# Variants of a minibinder against the flagellar assembly factor FliW

The binder covered a surface of Micrococcales FliW made up of β-strands, the loops around them and a small part of a helix. A 91-residue minibinder, it met this surface mainly with its own strands and its second helix. All structures and binding effects described here were inferred by computation, and none was observed experimentally.

Target sequence: MSALRFPASLPGLEPLKDFVLTEVSGSTGLYSLDSVELAEVRLFLLDPAVHLPDYAPRTSGQLHALGDPEPADVRVLVIVNTSDGVPHVNLLAPVLLDVASSQGAQVILEGQDLPVRAALPQPASLS

Starting binder sequence: PTRAERLGRRLLERINEFLGEEFTLEEPVREFGNRAEFEFEAEGAFIVVDVVYNEDEGEWYLKDFLFWAVEGASDEENNRLRAFVEEVLND

This is the structural model for those sequences.
């Protein structure tokens, strides 16, 4: 459980800025992001390092959104979209977190051929 | 118990029977007026059922649905569970 601040809010959720990030129990890499300002507002986020190992976007061009944090302190999470009744993730516009300052921002990663709606991965094959 | 709490407990029983699993329902149920969100948790799986009660019709409607599994779920598995939840929502 981590308190986070989004100084520019999340797009579509203005003017909400203060959230709590909580890993879903028993579901490693799945998080809820809950507004402390408006209790009905909640998003689900996935850690792509756990669930989307091929997702390796360049984020350095967007670090200004967090006040130019140390790159080693930046974490990437992706928003789960449940519209259409089947969950997908937004790889084009991840959430960047600065773990040193507990600040976050949603950024758009233009120019990398990233989909706004990507399917969740299937189980790994046997080896 | 509230109307939403009764629904959540019934859905828990039905989902566990349907999947042959031992989900638990996160409490307290998240209620916001006529809307409720149920969180069902199991080892390696998570289900969110988001519903709205229509007072004029006396019925619950599925507003949103998330099924997440560590091993992954196909679109077919997801759609089957969602359809089952809708089927039993107003039993």
């Amino acid at each position: 459980m981590s308190a986070l601040r989004f100084p520019a809010s999340l797009p579509g959720l203005e003017p909400l800025k203060d959230f709590v990030l909580t890993e879903v129990s028993g579901s490693t890499g799945l998080y809820s992001l809950d507004s402390v300002e408006l209790a009905e507002v909640r998003l689900f986020l996935l850690d792509p390092a756990v669930h989307l190992p091929d997702y390796a976007p360049r984020t350095s061009g967007q670090l200004h959104a967090l006040g130019d944090p140390e790159p080693a302190d930046v974490r990437v999470l992706v928003i789960v979209n449940t519209s259409d009744g089947v969950p997908h993730v937004n790889l084009l516009a991840p959430v960047l977190l600065d773990v040193a300052s507990s600040q976050g921002a949603q950024v758009i990663l233009e120019g990398q051929d990233l989909p706004v709606r990507a399917a969740l991965p299937q189980p790994a094959s046997l080896s | 118990p509230t109307r939403a709490e009764r629904l959540g407990r019934r859905l828990l029983e039905r989902i566990n029977e349907f999947l042959g699993e031992e989900f638990t329902l996160e409490e307290p149920v998240r209620e916001f007026g006529n809307r409720a969100e149920f969180e069902f948790e199991a080892e390696g799986a998570f289900i969110v059922v988001d519903v709205v009660y229509n007072e004029d019709e006396g019925e619950w409607y599925l507003k949103d649905f998330l099924f997440w599994a560590v091993e992954g779920a196909s679109d077919e598995e997801n759609n089957r569970l969602r359809a089952f939840v809708e089927e039993v929502l107003n039993d």

In the starting design, binder Phe46, Val48, Leu66 and Trp68 lay over a patch that included target Val24, Leu30, Phe44 and Leu46. Binder Glu37 and Glu39 formed salt bridges with target Arg42. Each new design was made from the running best and compared with it.

## Glu39Asp

Following Glu39Asp, the complex with the target was predicted to be far more stable. This position, on the binder's second strand, kept its salt bridge with target Arg42, and binder Val70 gained contact with target Ser27. Aspartate carries the same charge on a shorter, less flexible side chain, which may have let the surfaces settle together better. This design became the running best.

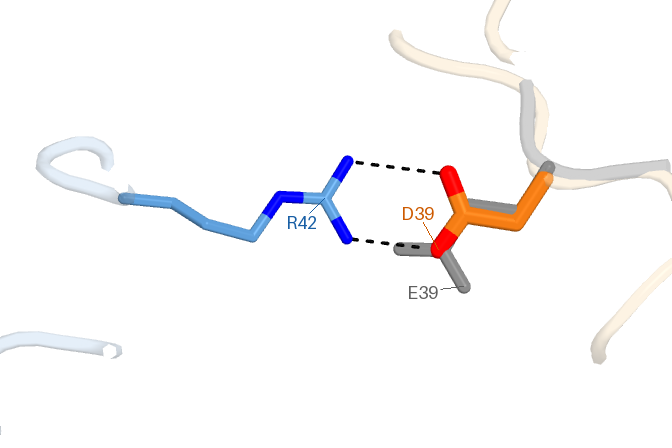
Glu39Asp beside target Arg42, with the old side chain in gray, the new one in orange and the target in blue. Here and below, any dashes link polar atoms that lie close in one sampled model; some don't hold up in repeat predictions, and the text doesn't count them.

## Asp75Tyr

The predicted affinity conferred by Asp75Tyr trailed that of the running best. In the binder's second helix, a hydrogen bond to target Gln122 gave way to contact with target Val86, while binder Val70 lost contact with target Ser27. The ring's new contact apparently did not repay these losses, and the change was dropped.

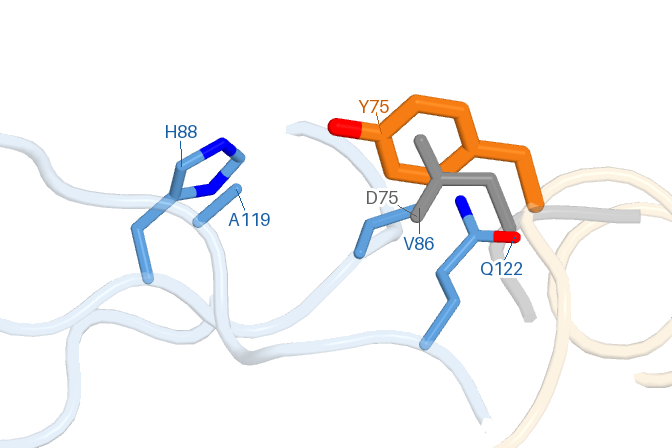
Asp75Tyr with target Val86, His88, Ala119 and Gln122.

## Asp75Ser+Arg82Tyr

Placed in the running best, Asp75Ser+Arg82Tyr seemed unfavorable to predicted binding. Both positions lay in the binder's second helix. Ser75 kept the hydrogen bond to target Gln122 and added one through its backbone, while Tyr82 rested against target Gly85, which the arginine had only grazed. These contacts did not explain the decline, and neither change could be blamed alone. Neither was kept.

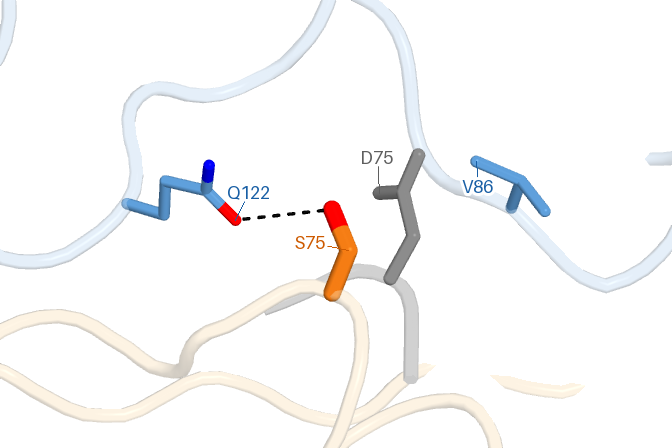
Asp75Ser with target Val86 and Gln122.

## Glu41Leu+Ala73Val

Introduced into this binder, Glu41Leu+Ala73Val was a predicted improvement for binding. On the second strand, Leu41 remained at the fringe of target Val24 and Ser25. In a binder loop, Val73 brushed target Gln122 and Pro123, where alanine had also skimmed Pro121. Elsewhere, binder Arg35 gained a hydrogen bond to the backbone of target Glu40. Both new side chains were more hydrophobic, but their faint contacts left the cause unclear. The pair was carried forward.

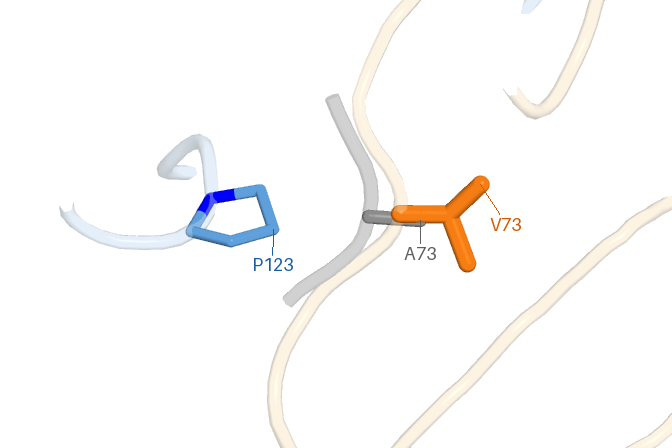
Ala73Val with target Pro123.

## Val48Asn+Trp68Phe

Following Val48Asn+Trp68Phe, the modelled complex was more stable. On the binder's third strand, Asn48 lay against target Phe44, as valine had. On the fourth, Phe68 kept tryptophan's contacts with target Leu30, Leu46 and His51 and exchanged Leu120 for Ser27. The smaller ring may have fitted this largely nonpolar site better, although its effect could not be separated from that of Asn48. Both changes entered the running best.

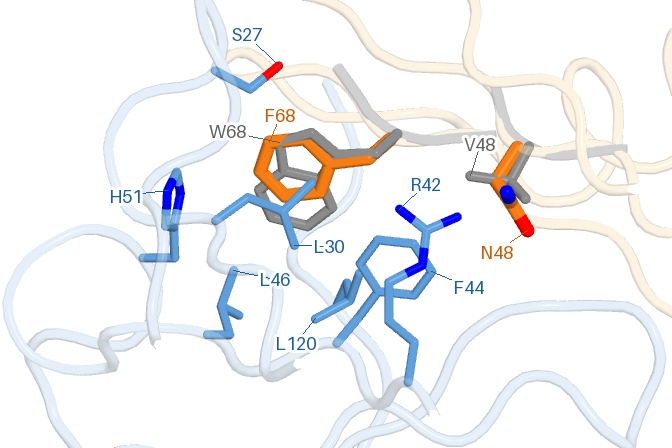
Val48Asn+Trp68Phe with target Ser27, Leu30, Arg42, Phe44, Leu46, His51 and Leu120.

## Phe46Ile

The computed affinity conferred by Phe46Ile roughly equalled that of the running best. On the binder's third strand, phenylalanine had reached target Val24, Leu30 and Phe44, whereas isoleucine retained only Val24. A smaller hydrophobic side chain therefore appeared sufficient here, though it offered no advantage, and Phe46 stayed.

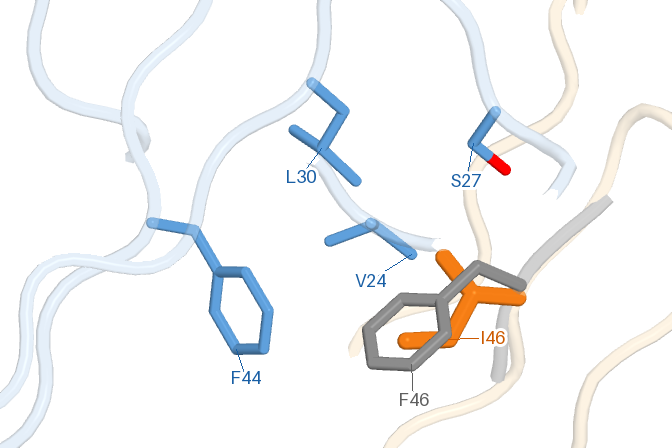
Phe46Ile with target Val24, Ser27, Leu30 and Phe44.

## Glu71Leu

Glu71Leu, when placed in the running best, seemed inconsequential for predicted binding. Glutamate in this binder loop had skimmed target Pro123, and leucine made similarly faint contact with Gln122 and Pro123. The position was probably too peripheral for a hydrophobic side chain to bury much surface. The change was not adopted.

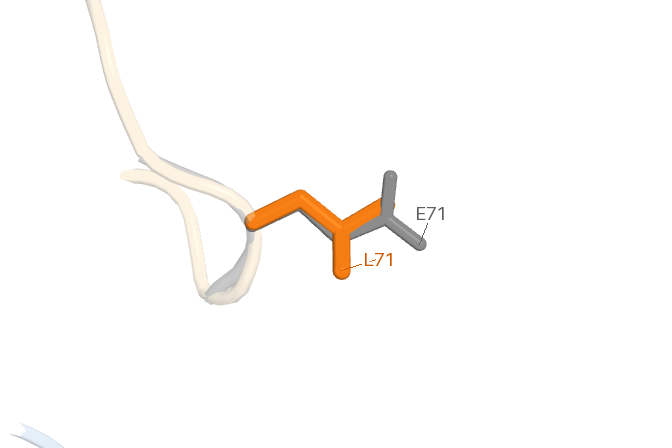
Glu71Leu, with no target residue near enough to be drawn.

## Glu71Phe+Asn78Ser

Introduced together, Glu71Phe+Asn78Ser was about neutral for modelled binding. Binder Phe71 only grazed target Gln122 and Pro123. In the second helix, Ser78 gave up asparagine's hydrogen bond to the target Gly85 backbone and its contact with Val86, leaving a light touch on Pro87.

Elsewhere, binder Asp64 traded its hydrogen bond to target Thr82 for contact with Ser83, and binder Arg82 lost contact with target Gly85. Target Pro121 gained a contact from binder Phe68 and a backbone hydrogen bond with binder Val73. Gains and losses may have cancelled, and the running best stood.

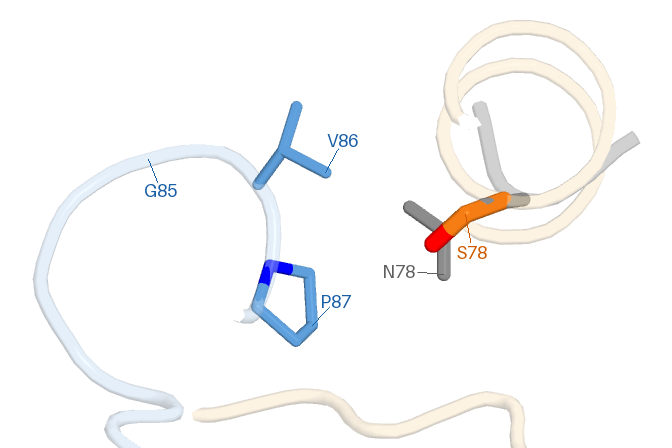
Asn78Ser with target Gly85, Val86 and Pro87.

## Arg82Leu

Following Arg82Leu, the complex was computed to be about equally stable. Leucine in the binder's second helix lay against target Gly85 just as arginine had, and binder Asp64 added close contact with target Thr82. This suggested that the positive charge was dispensable, but without a gain Arg82 was retained.

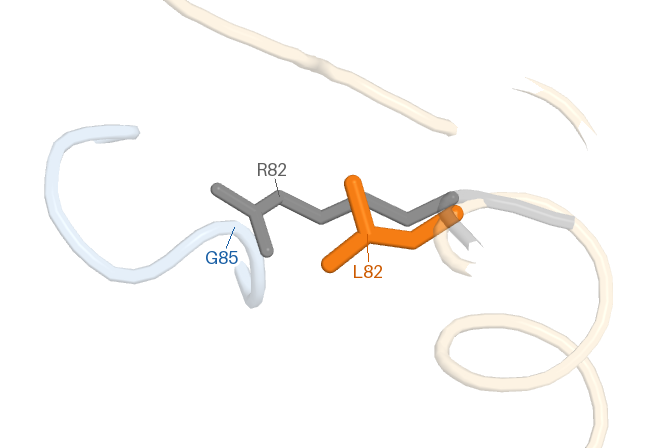
Arg82Leu with target Gly85.

## Phe68Thr

The predicted affinity conferred by Phe68Thr fell far below that of the running best. The ring on the binder's fourth strand had fitted against target Ser27, Leu30, Leu46 and His51, whereas threonine scarcely reached Ser27, Leu30 and Leu120. The short, polar side chain probably left the site underfilled, and a new contact between binder Asp75 and target Val86 did not compensate. Phe68 was kept.

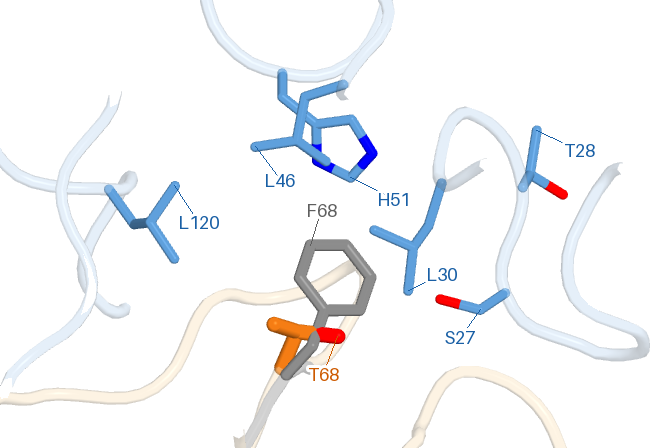
Phe68Thr with target Ser27, Thr28, Leu30, Leu46, His51 and Leu120.

## Phe68Asn+Asp75Tyr

In the running best, Phe68Asn+Asp75Tyr appeared strongly unfavorable to predicted binding. Binder Phe68 had occupied the site around target Leu30 and Leu46, and the backbone of binder Asp75 had hydrogen-bonded to target Gln122. The variant could not be placed reliably on the target, so its contacts were unknown. Loss of the ring was a plausible cause, as with threonine, but Asp75Tyr had also been unfavorable alone. The pair was discarded.

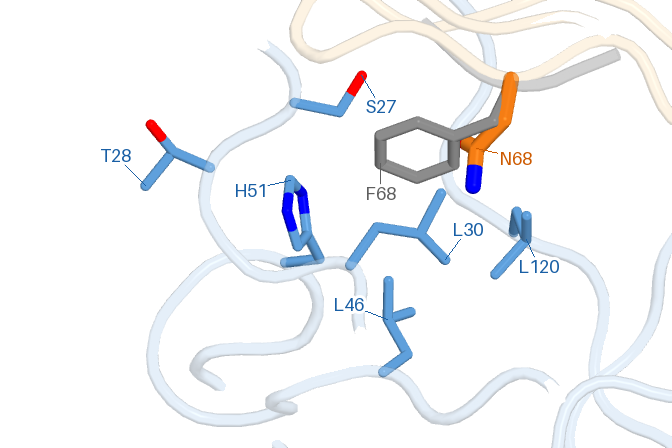
Phe68Asn, laid onto the earlier design's pose, with target Ser27, Thr28, Leu30, Leu46, His51 and Leu120.

## Ala42Ser+Phe67Leu

Introduced into this binder, Ala42Ser+Phe67Leu was predicted to be essentially neutral for binding. Before and after, position 42 on the second strand just brushed target Ser25 and Gly26, and position 67 on the fourth just brushed target Pro87. Neither seemed engaged enough for these changes to matter, and neither was carried forward.

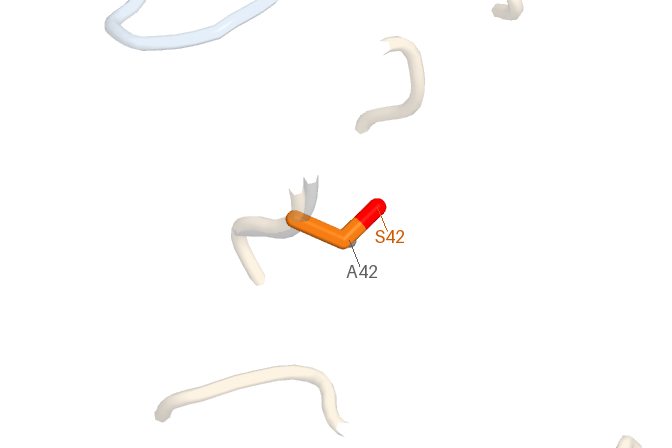
Ala42Ser, with no target residue close enough to be shown.

## Ser74Thr+Asn78Asp

Following Ser74Thr+Asn78Asp, the modelled complex was about as stable as before. Binder loop residue 74 stayed against target Pro123. Binder Asp78 kept contact with target Val86 but lost the hydrogen bond to the Gly85 backbone, consistent with removal of the amide donor. Binder Asp75 also came against target Val86. The lost bond seemed dispensable or compensated, and the running best was unchanged.

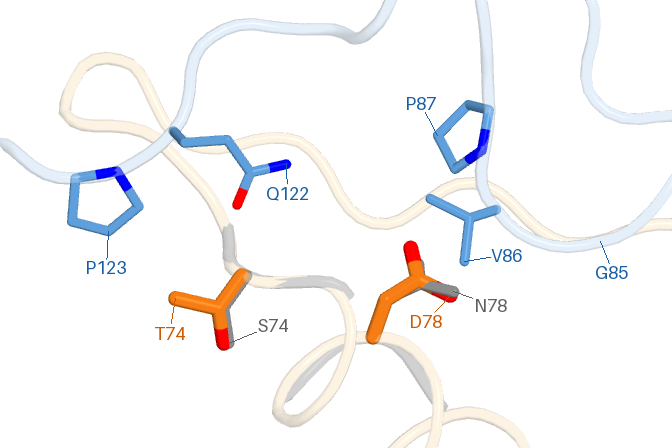
Ser74Thr+Asn78Asp with target Gly85, Val86, Pro87, Gln122 and Pro123.

## Glu77Asp

The expected affinity conferred by Glu77Asp approximately matched that of the running best. Glutamate in the binder's second helix had made only marginal contact with target Pro123, and the shorter aspartate made no consistent contact with the target. There was probably little to lose, and Glu77 remained.

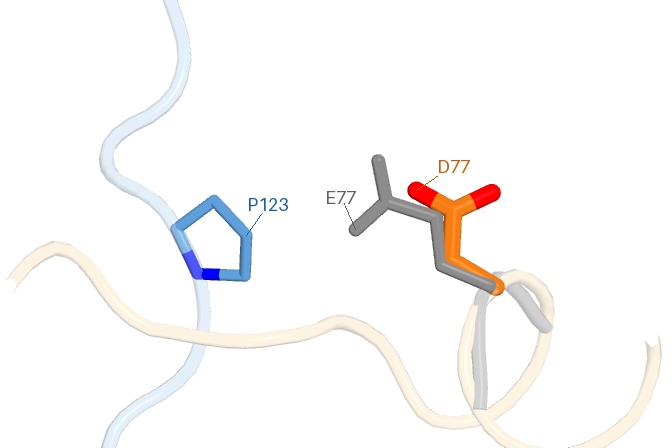
Glu77Asp with target Pro123.

## Leu41Ile+Phe67Trp

Leu41Ile+Phe67Trp seemed to make little difference to computed binding. On the binder's second strand, Ile41 settled against target Ser25, where leucine had only skirted Val24 and Ser25. On the fourth, Trp67 hardly reached target Pro87, like phenylalanine before it, so the added bulk apparently went unused. The pair was set aside.

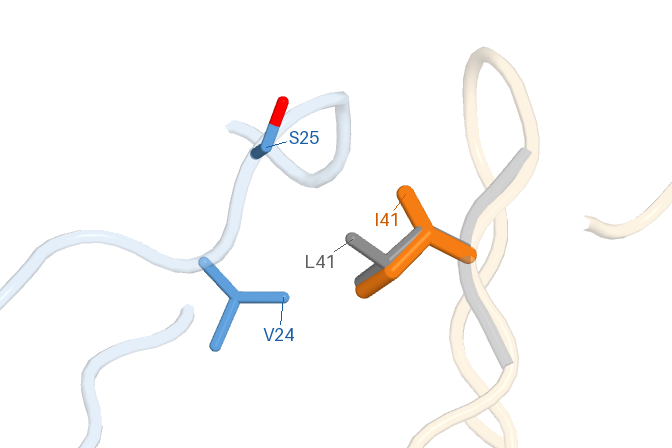
Leu41Ile with target Val24 and Ser25.

## Phe46Trp

Introduced into the binder's third strand, Phe46Trp was a predicted setback for binding. Tryptophan kept the contacts with target Val24, Leu30 and Phe44, and binder Asp64 added close contact with target Thr82, so no lost contact accounted for the result. Since the smaller isoleucine had been tolerated, the larger ring may have been harder to accommodate. Phe46 was retained.

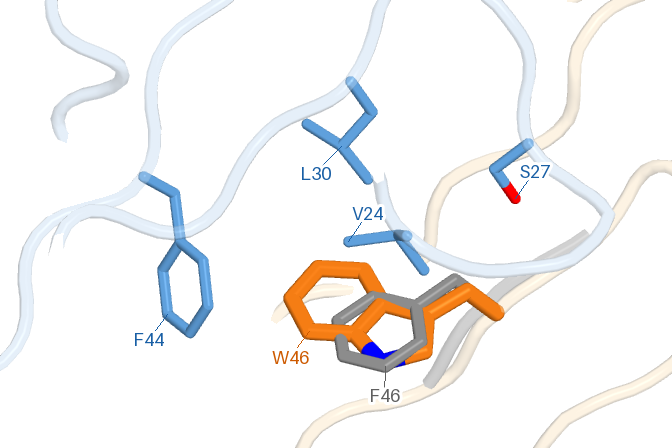
Phe46Trp with target Val24, Ser27, Leu30 and Phe44.

## Glu39Asp+Glu41Leu+Val48Asn+Trp68Phe+Ala73Val

The best design overall carried these five changes. Its interface was modelled with confidence, and its predicted binding was far better than that of the starting design.

Final binder sequence: PTRAERLGRRLLERINEFLGEEFTLEEPVREFGNRAEFDFLAEGAFINVDVVYNEDEGEWYLKDFLFFAVEGVSDEENNRLRAFVEEVLND

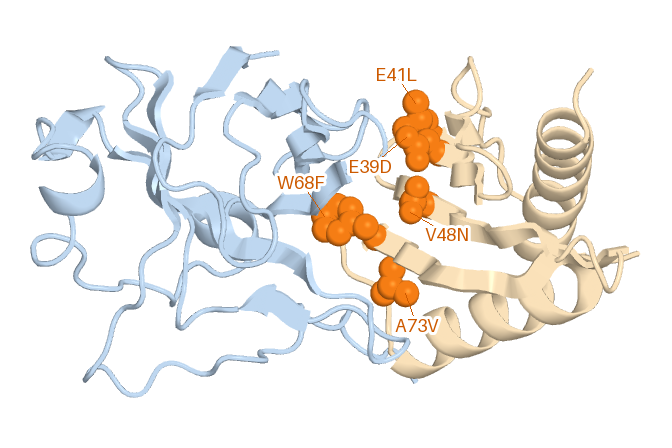
The final complex, with the target in pale blue, the binder in pale orange and side chains that differ from the start as orange spheres.

## What the predictions favored against FliW

The predictions favored a largely hydrophobic strand face, with binder Phe46, Leu66 and Phe68 covering target Val24, Leu30, Phe44 and Leu46. Binder position 68 appeared the most demanding: aromatic rings served, while designs with small polar residues there fared far worse. Position 46 accepted phenylalanine or isoleucine but disfavored tryptophan. Position 48 accommodated polar asparagine, tested only alongside Phe68.

Beside this patch, acidic binder residues 37 and 39 paired with target Arg42, and aspartate was strongly preferred to glutamate at 39. Toward the target's loops, the predictions favored keeping binder Asp75 and avoiding tyrosine there, as well as the Ser75 and Tyr82 combination. Leu41 and Val73 helped as a pair, while the changes tried at binder positions 42, 67, 71, 74, 77 and 78, and leucine at 82, left predicted binding about the same.